Mutations in a minibinder against a cyanobacterial fibrillin-domain protein

The binder covers a broad surface of its target, a plastid lipid-associated protein/fibrillin conserved domain-containing protein from Cyanobacteriota. This surface runs from a leucine-bearing helix across largely hydrophobic strands to arginine-rich loops, and the 72-residue binder meets it with three helices and their adjoining loops. All structures and binding effects are computed, not measured, and may be mistaken.

Target sequence: MIPDAPWLLDRERRCRRDGSGLTTADLLGCWRLERIWNKGSRQPASAAAALLRGLAARLRLSADGTGPEGGDLRLANSVRIGALELRFEGAGRLEGRRPLLVFSFERLLLLLGERVLIERALPQPDPLRRPFFALIAAERPLWLAARGRGGGLALWLLEETEGENEARVNEN

Starting binder, the first lead: SDRRAIQSIFLRIIAFLLNAENRGQFSEEQLRRIYRIFLRLHLGMGDDEDEDEDEEEFRRYLRRRGFIPRRR

Predicted starting complex, target first:
């Protein structure tokens, strides 16, 4: 069952007091954008969300096992038109009780199918201006919800993860 | 429609990247602008600098990591 804005706003108030309880493991997977709410609105931004779904908007979160504290994440966010894919890749980490997923994109890629046409390092933001998601809740294996820094709510649905699917395929 | 507007922005970003690659001229400021546009349009990030509890948590993180001074 997908939560509505009133439910998410109530859960957010509790998370600000008590934390969300979410961990790195809860976040792993490939998440497709499903719904957006603008800041201050209880009405979903249906047209924008439908458009981003049509552009195959995805947020992929995977473990960065080489991270010094073991809780680091790799992030990839992408959109696609036909065979063209614009992809941002970077690193993130859970911080504090909420927690905040603090991250930065480090590289930008333009791909045509599997071919990398452009790959560029991105300038890193001032630490004070780093983006973050303030996590609200997740219901694995279904959905994840968060508030973007300075913005509104977002809700993603979990696609069956490539890691889990690859493990099952290998066991066939 | 909103679909055409977002696709147009995405196509403009692609056109810009291809032109910059062809000329061998990538500006850091232009890349930062693309980064901010992407965050705003695709991840729901905003420019609102209003103080709230999430910004307070972020400042605690900044202090913990040494990016800003601790309170005396």
């Amino acid at each position: 069952m997908i939560p509505d804005a009133p439910w998410l706003l109530d859960r957010e108030r509790r998370c600000r007091r008590d934390g969300s309880g979410l961990t790195t493991a809860d976040l792993l997977g490939c998440w497709r954008l499903e719904r957006i709410w603008n800041k201050g609105s209880r009405q979903p931004a249906s047209a924008a969300a439908a458009l981003l779904r049509g552009l195959a908007a995805r947020l992929r979160l995977s473990a960065d096992g080489t991270g010094p504290e073991g809780g680091d994440l790799r992030l990839a966010n992408s959109v696609r038109i036909g065979a063209l894919e614009l992809r941002f890749e970077g690193a993130g980490r859970l911080e504090g009780r909420r927690p905040l997923l603090v991250f930065s994109f480090e590289r930008l890629l333009l791909l045509l199918g599997e071919r990398v046409l452009i790959e560029r390092a991105l300038p890193q933001p001032d630490p004070l201006r780093r983006p973050f998601f303030a996590l609200i809740a997740a219901e694995r294996p279904l959905w994840l919800a968060a508030r973007g820094r300075g913005g509104g709510l977002a809700l993603w649905l979990l696609e069956e993860t490539e890691g889990e699917n690859e493990a099952r395929v290998n066991e066939n | 429609s909103d679909r055409r507007a977002i696709q147009s922005i995405f196509l403009r970003i692609i056109a810009f990247l291809l032109n910059a690659e062809n000329r061998g001229q990538f500006s850091e400021e232009q890349l930062r602008r693309i980064y901010r546009i992407f965050l705003r349009l695709h991840l729901g990030m905003g420019d609102d600098e209003d103080e709230d509890e999430d910004e307070e948590e972020f400042r605690r993180y900044l202090r913990r990591r040494g990016f800003i001074p601790r309170r005396r």

1. With proline in place of Ile34 and glutamate in place of Asp54, recognition of the target is predicted to deteriorate. Glu54 keeps the salt bridges to target Arg16 and Arg98 but loses contact with Ala134. Pro34 gives up marginal contacts and may also distort the binder's second helix. Neither mutation is kept.

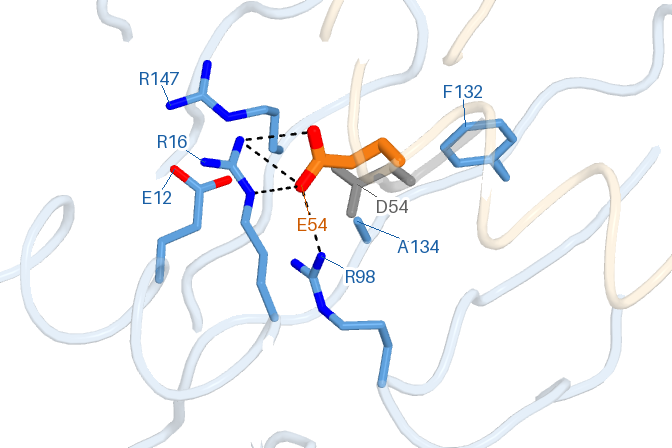
Glutamate (orange) in place of Asp54 (gray), with target residues including Arg16, Arg98 and Ala134 in blue. The close-ups each come from a single predicted structure, whose polar contacts are dashed; only those that persist from model to model count as bonds in the text.

2. Next to the current lead, the variant with tryptophan in place of Phe38 and glutamate in place of Arg65 is predicted to bind far worse, and is dropped. It cannot be placed reliably on the target. Tryptophan may crowd the site between target Asn77, Phe88 and Phe105, while glutamate could repel target Glu95, previously paired with Arg65.

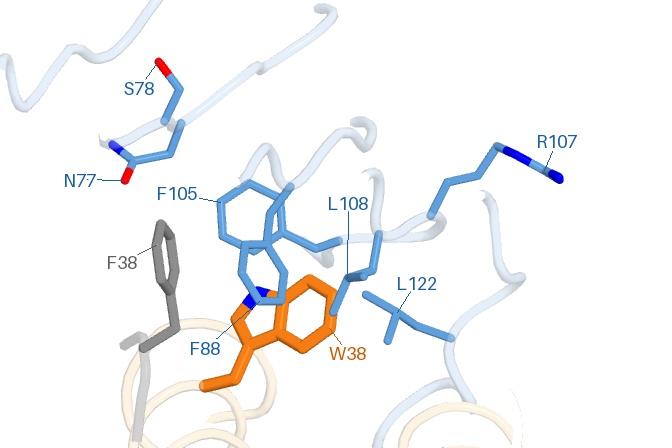
Tryptophan in place of Phe38, overlaid on the earlier pose near target Asn77, Phe88 and Phe105.

3. Relative to the current lead, phenylalanine in place of Glu28 and leucine in place of Phe38 make the modelled interaction weaker. Position 28 still meets target Pro123. Leu38 retains target Phe88 but loses Asn77 and Phe105, suggesting that a ring fills this site better. The lead is unchanged.

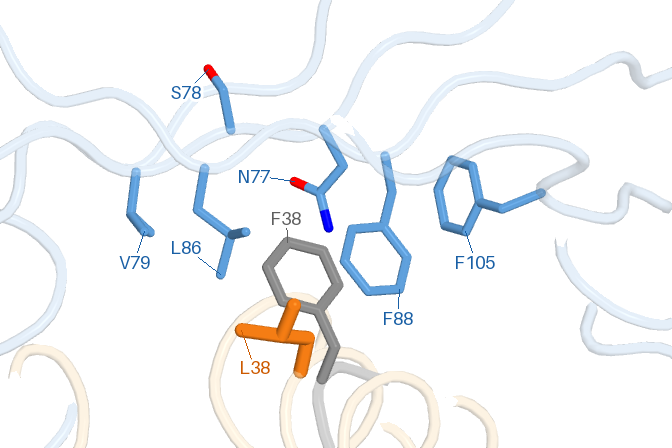
Leucine in place of Phe38, near target Asn77, Phe88 and Phe105.

4. In comparison to the current lead, the binder carrying phenylalanine in place of Asp52 and glutamine in place of Arg65 shows a large loss of predicted affinity, and is discarded. Again, no dependable binding geometry emerges. Removal of Arg65 is shared with trial 2, which implicates its salt bridge to target Glu95, although neither trial isolates it.

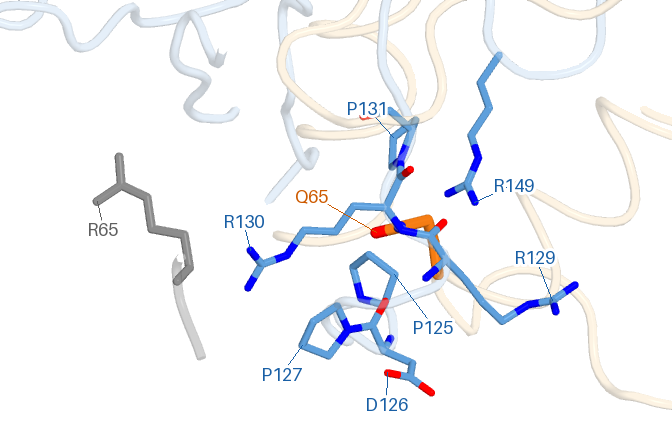
Glutamine in place of Arg65, overlaid on the earlier pose with target Pro127, Arg129 and Arg130.

5. Computed for glutamine in place of Arg3 and isoleucine in place of Leu41: essentially unaltered binding. Position 3 loosens its contact with target Leu51, and position 41 only grazes target Leu52 either way. Both sites appear peripheral, and neither mutation is kept.

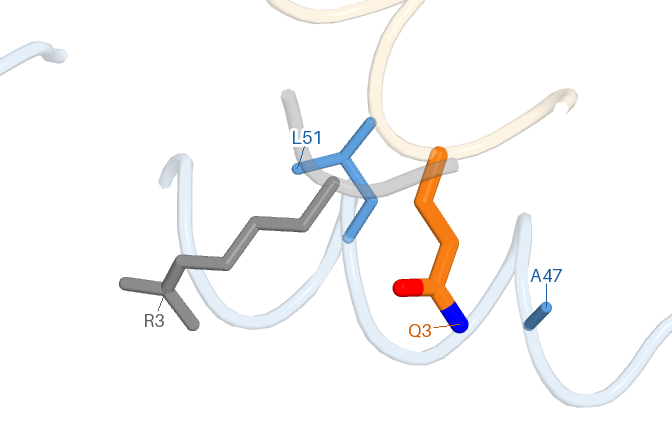
Glutamine in place of Arg3, beside target Ala47 and Leu51.

6. Given phenylalanine in place of Tyr35 and isoleucine in place of Glu57, the variant is expected to fall short of the current lead, and is set aside. Both mutations remove hydrogen bonds to the target backbone, from position 35 to Phe105 and from position 57 to Arg97 and Arg98. The nonpolar replacements stay in contact, and either could account for the decline.

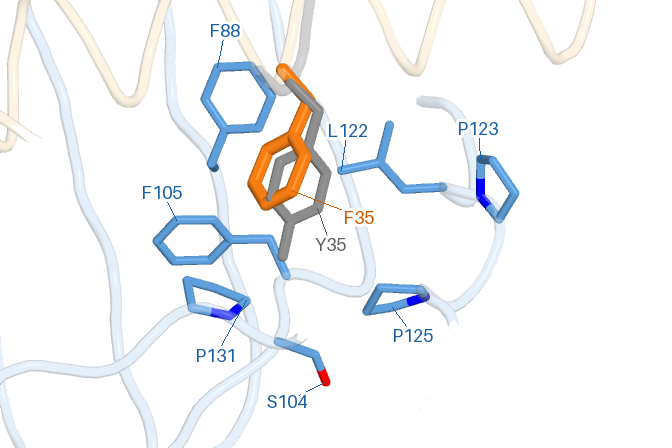
Phenylalanine in place of Tyr35, near target Phe88, Phe105 and Leu122.

7. With glutamate in place of Arg3, asparagine in place of Tyr35, histidine in place of Phe38 and aspartate in place of Glu49, recognition is predicted to improve. His38 keeps a ring against target Phe88 and Phe105 and adds a hydrogen bond to Asn77, a plausible but unisolated source of the gain. Asn35 retains only target Leu122, so the tyrosine's hydrogen bond appears dispensable. Glu3 and Asp49 hardly engage the target. This variant becomes the current lead.

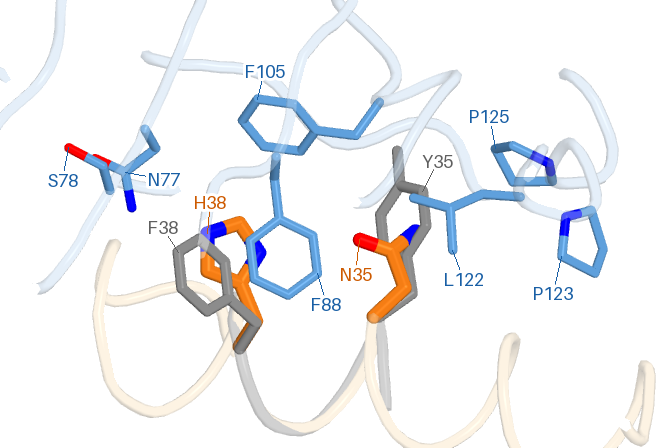
Asparagine in place of Tyr35 and histidine in place of Phe38, near target Asn77, Phe88, Phe105 and Leu122.

8. Next to the current lead, the variant with glutamine in place of Ile6, arginine in place of Glu55, glutamate in place of Tyr61 and lysine in place of Ile68 is predicted to bind about equally well. Position 55 loses its salt bridge to target Arg149, position 68 leaves target Leu128, and position 61 shifts its hydrogen bond from target Arg130 to the Gly96 backbone. The contacts do not explain why the losses cost so little. The lead stands.

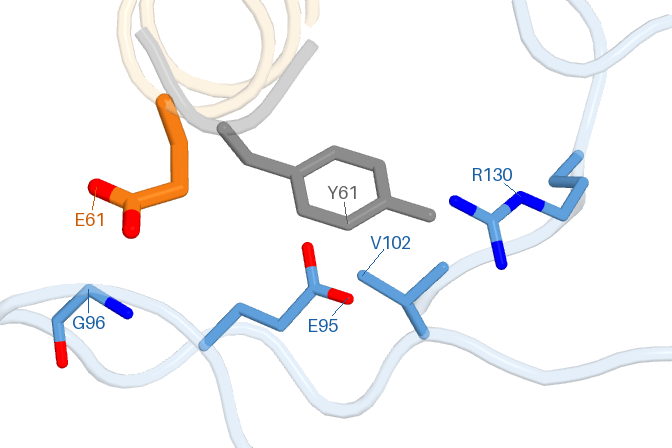
Glutamate in place of Tyr61, near target Glu95, Gly96 and Arg130.

9. Relative to the current lead, aspartate in place of Glu28, glutamine in place of Asn35, tyrosine in place of His38 and phenylalanine in place of Met45 make the modelled interaction neither clearly stronger nor weaker. Tyr38 also offers a ring and a hydrogen bond to target Asn77, and Phe45 touches the same target residues as methionine. These seem workable alternatives, but none is adopted.

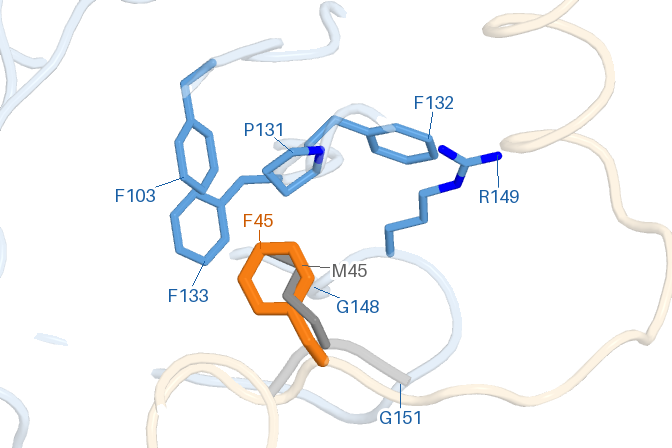
Phenylalanine in place of Met45, near target Phe103, Pro131 and Phe133.

10. In comparison to the current lead, the binder carrying glutamate in place of Asn35, isoleucine in place of His38, glutamine in place of Glu53 and valine in place of Glu57 shows a loss of predicted affinity. Ile38 cannot hydrogen-bond to target Asn77, nor Val57 to the backbone of target Arg97 and Arg98. As in trials 3 and 6, aliphatic side chains seem ill suited to these sites. The variant is dropped.

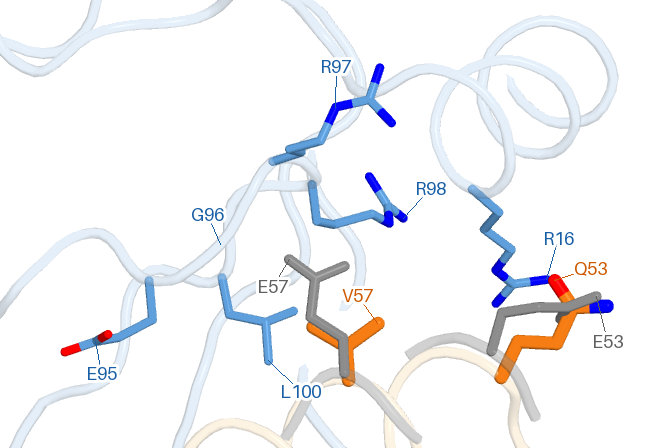
Valine in place of Glu57 and glutamine in place of Glu53, near target Arg16, Arg97 and Arg98.

11. Computed for glycine in place of Ile14 and glutamate in place of Asp54: weaker binding, so neither is kept. Gly14 largely loses contact with target Leu110 and may loosen the binder's first helix. Glu54 again loses target Ala134, suggesting that the shorter aspartate fits better.

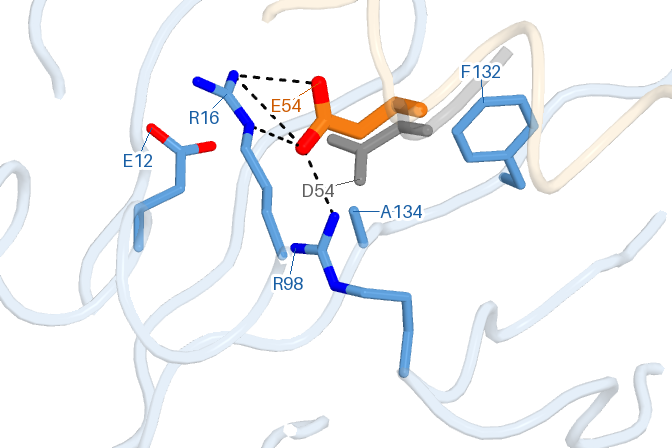
Glutamate in place of Asp54, near target Arg16, Arg98, Phe132 and Ala134.

12. Given arginine in place of Ile6 and proline in place of Asp48, the variant is expected to surpass the current lead, and replaces it. Arg6 keeps target Leu51 but loses Ala48. Pro48 rests against target Arg149 and Gly150, while binder Asp49 takes over the salt bridge to target Lys39. Proline may steady the loop, though the two mutations cannot be separated.

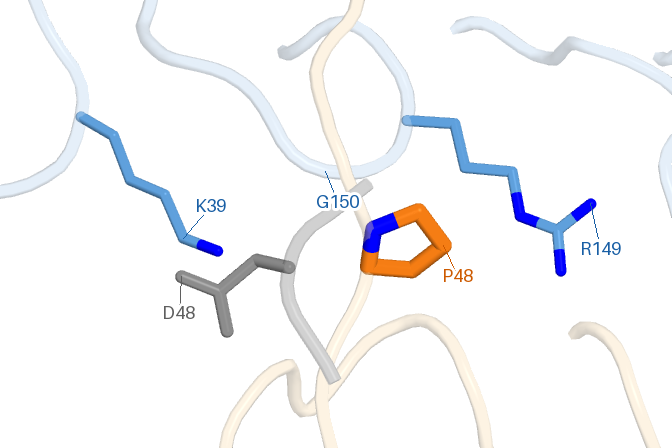
Proline in place of Asp48, near target Lys39, Arg149 and Gly150.

13. With tryptophan in place of Arg6 and serine in place of Glu53, recognition is predicted to continue much as before. Trp6 spreads over target Ala48, Leu51 and Leu52. At target Arg16, Ser53 exchanges a salt bridge for a hydrogen bond, and a new bridge from binder Asp52 may compensate. The lead is retained.

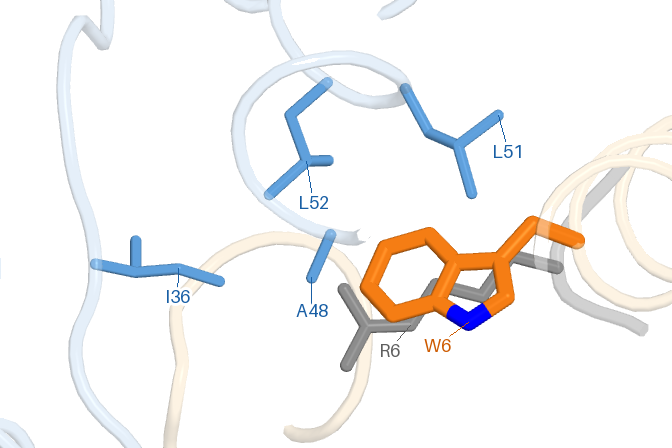
Tryptophan in place of Arg6, near target Ala48, Leu51 and Leu52.

14. Next to the current lead, the variant with proline in place of Arg6 and methionine in place of Leu41 is predicted to bind better. Pro6 contacts target Leu51 and Leu52, while binder Gln7 gains a hydrogen bond to the Leu51 backbone and contact with Leu55. Proline is often tolerated near the start of a helix and may reseat this one. Met41 only brushes target Leu52 but could contribute. Both mutations are carried forward.

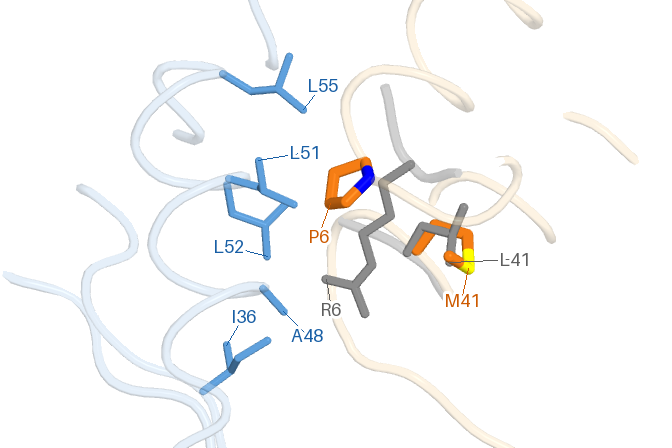
Proline in place of Arg6 and methionine in place of Leu41, near target Leu51, Leu52 and Leu55.

15. Relative to the current lead, arginine in place of Gln7 and methionine in place of Leu43 leave the modelled interaction about as strong. Arg7 trades target Leu51 and Leu55 for Ile81, and Met43 adds target Phe103 to its contacts. Gains and losses may cancel, and neither mutation is kept.

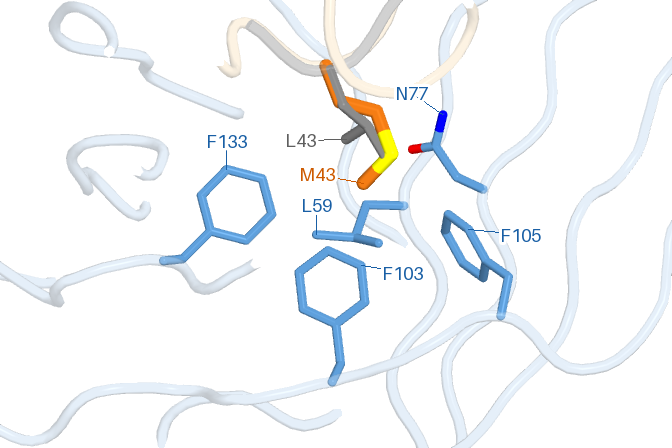
Methionine in place of Leu43, near target Phe103, Phe105 and Phe133.

The best design comes from trial 14 and is predicted to bind far better than the start. It carries Glu3, Pro6, Asn35, His38, Met41, Pro48 and Asp49.

Final sequence: SDERAPQSIFLRIIAFLLNAENRGQFSEEQLRRINRIHLRMHLGMGDPDDEDEDEEEFRRYLRRRGFIPRRR

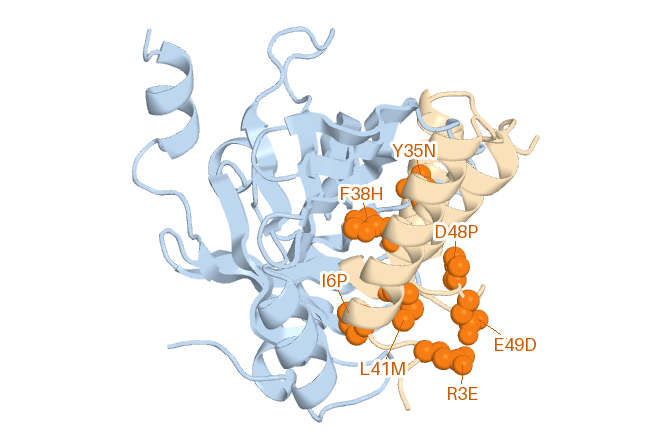
The final complex, with the target pale blue, the binder pale orange and side chains that differ from the start as orange spheres.

The predictions favor a hydrophobic interface with well-placed polar groups, although every trial combines mutations and individual preferences remain inferences. Binder Phe10, Ile14, Leu17 and Leu18 cover the target's aliphatic strand residues, while Leu39, Leu43, Met45 and Phe58 meet its phenylalanines. Position 38 appears best served by a ring that hydrogen-bonds to target Asn77, either histidine or tyrosine. In the binder's third helix, the predictions favor Asp54 against target Arg16 and Arg98, Glu57 against the Arg97 backbone, and Arg65 against Glu95. Proline accompanies gains at binder position 48, in a loop, and at the otherwise tolerant position 6. The predictions argue against aliphatic residues at binder positions 38 and 57, a longer acid at 54 and loss of Arg65, and more tentatively against tryptophan at 38, glycine at 14 and proline at 34.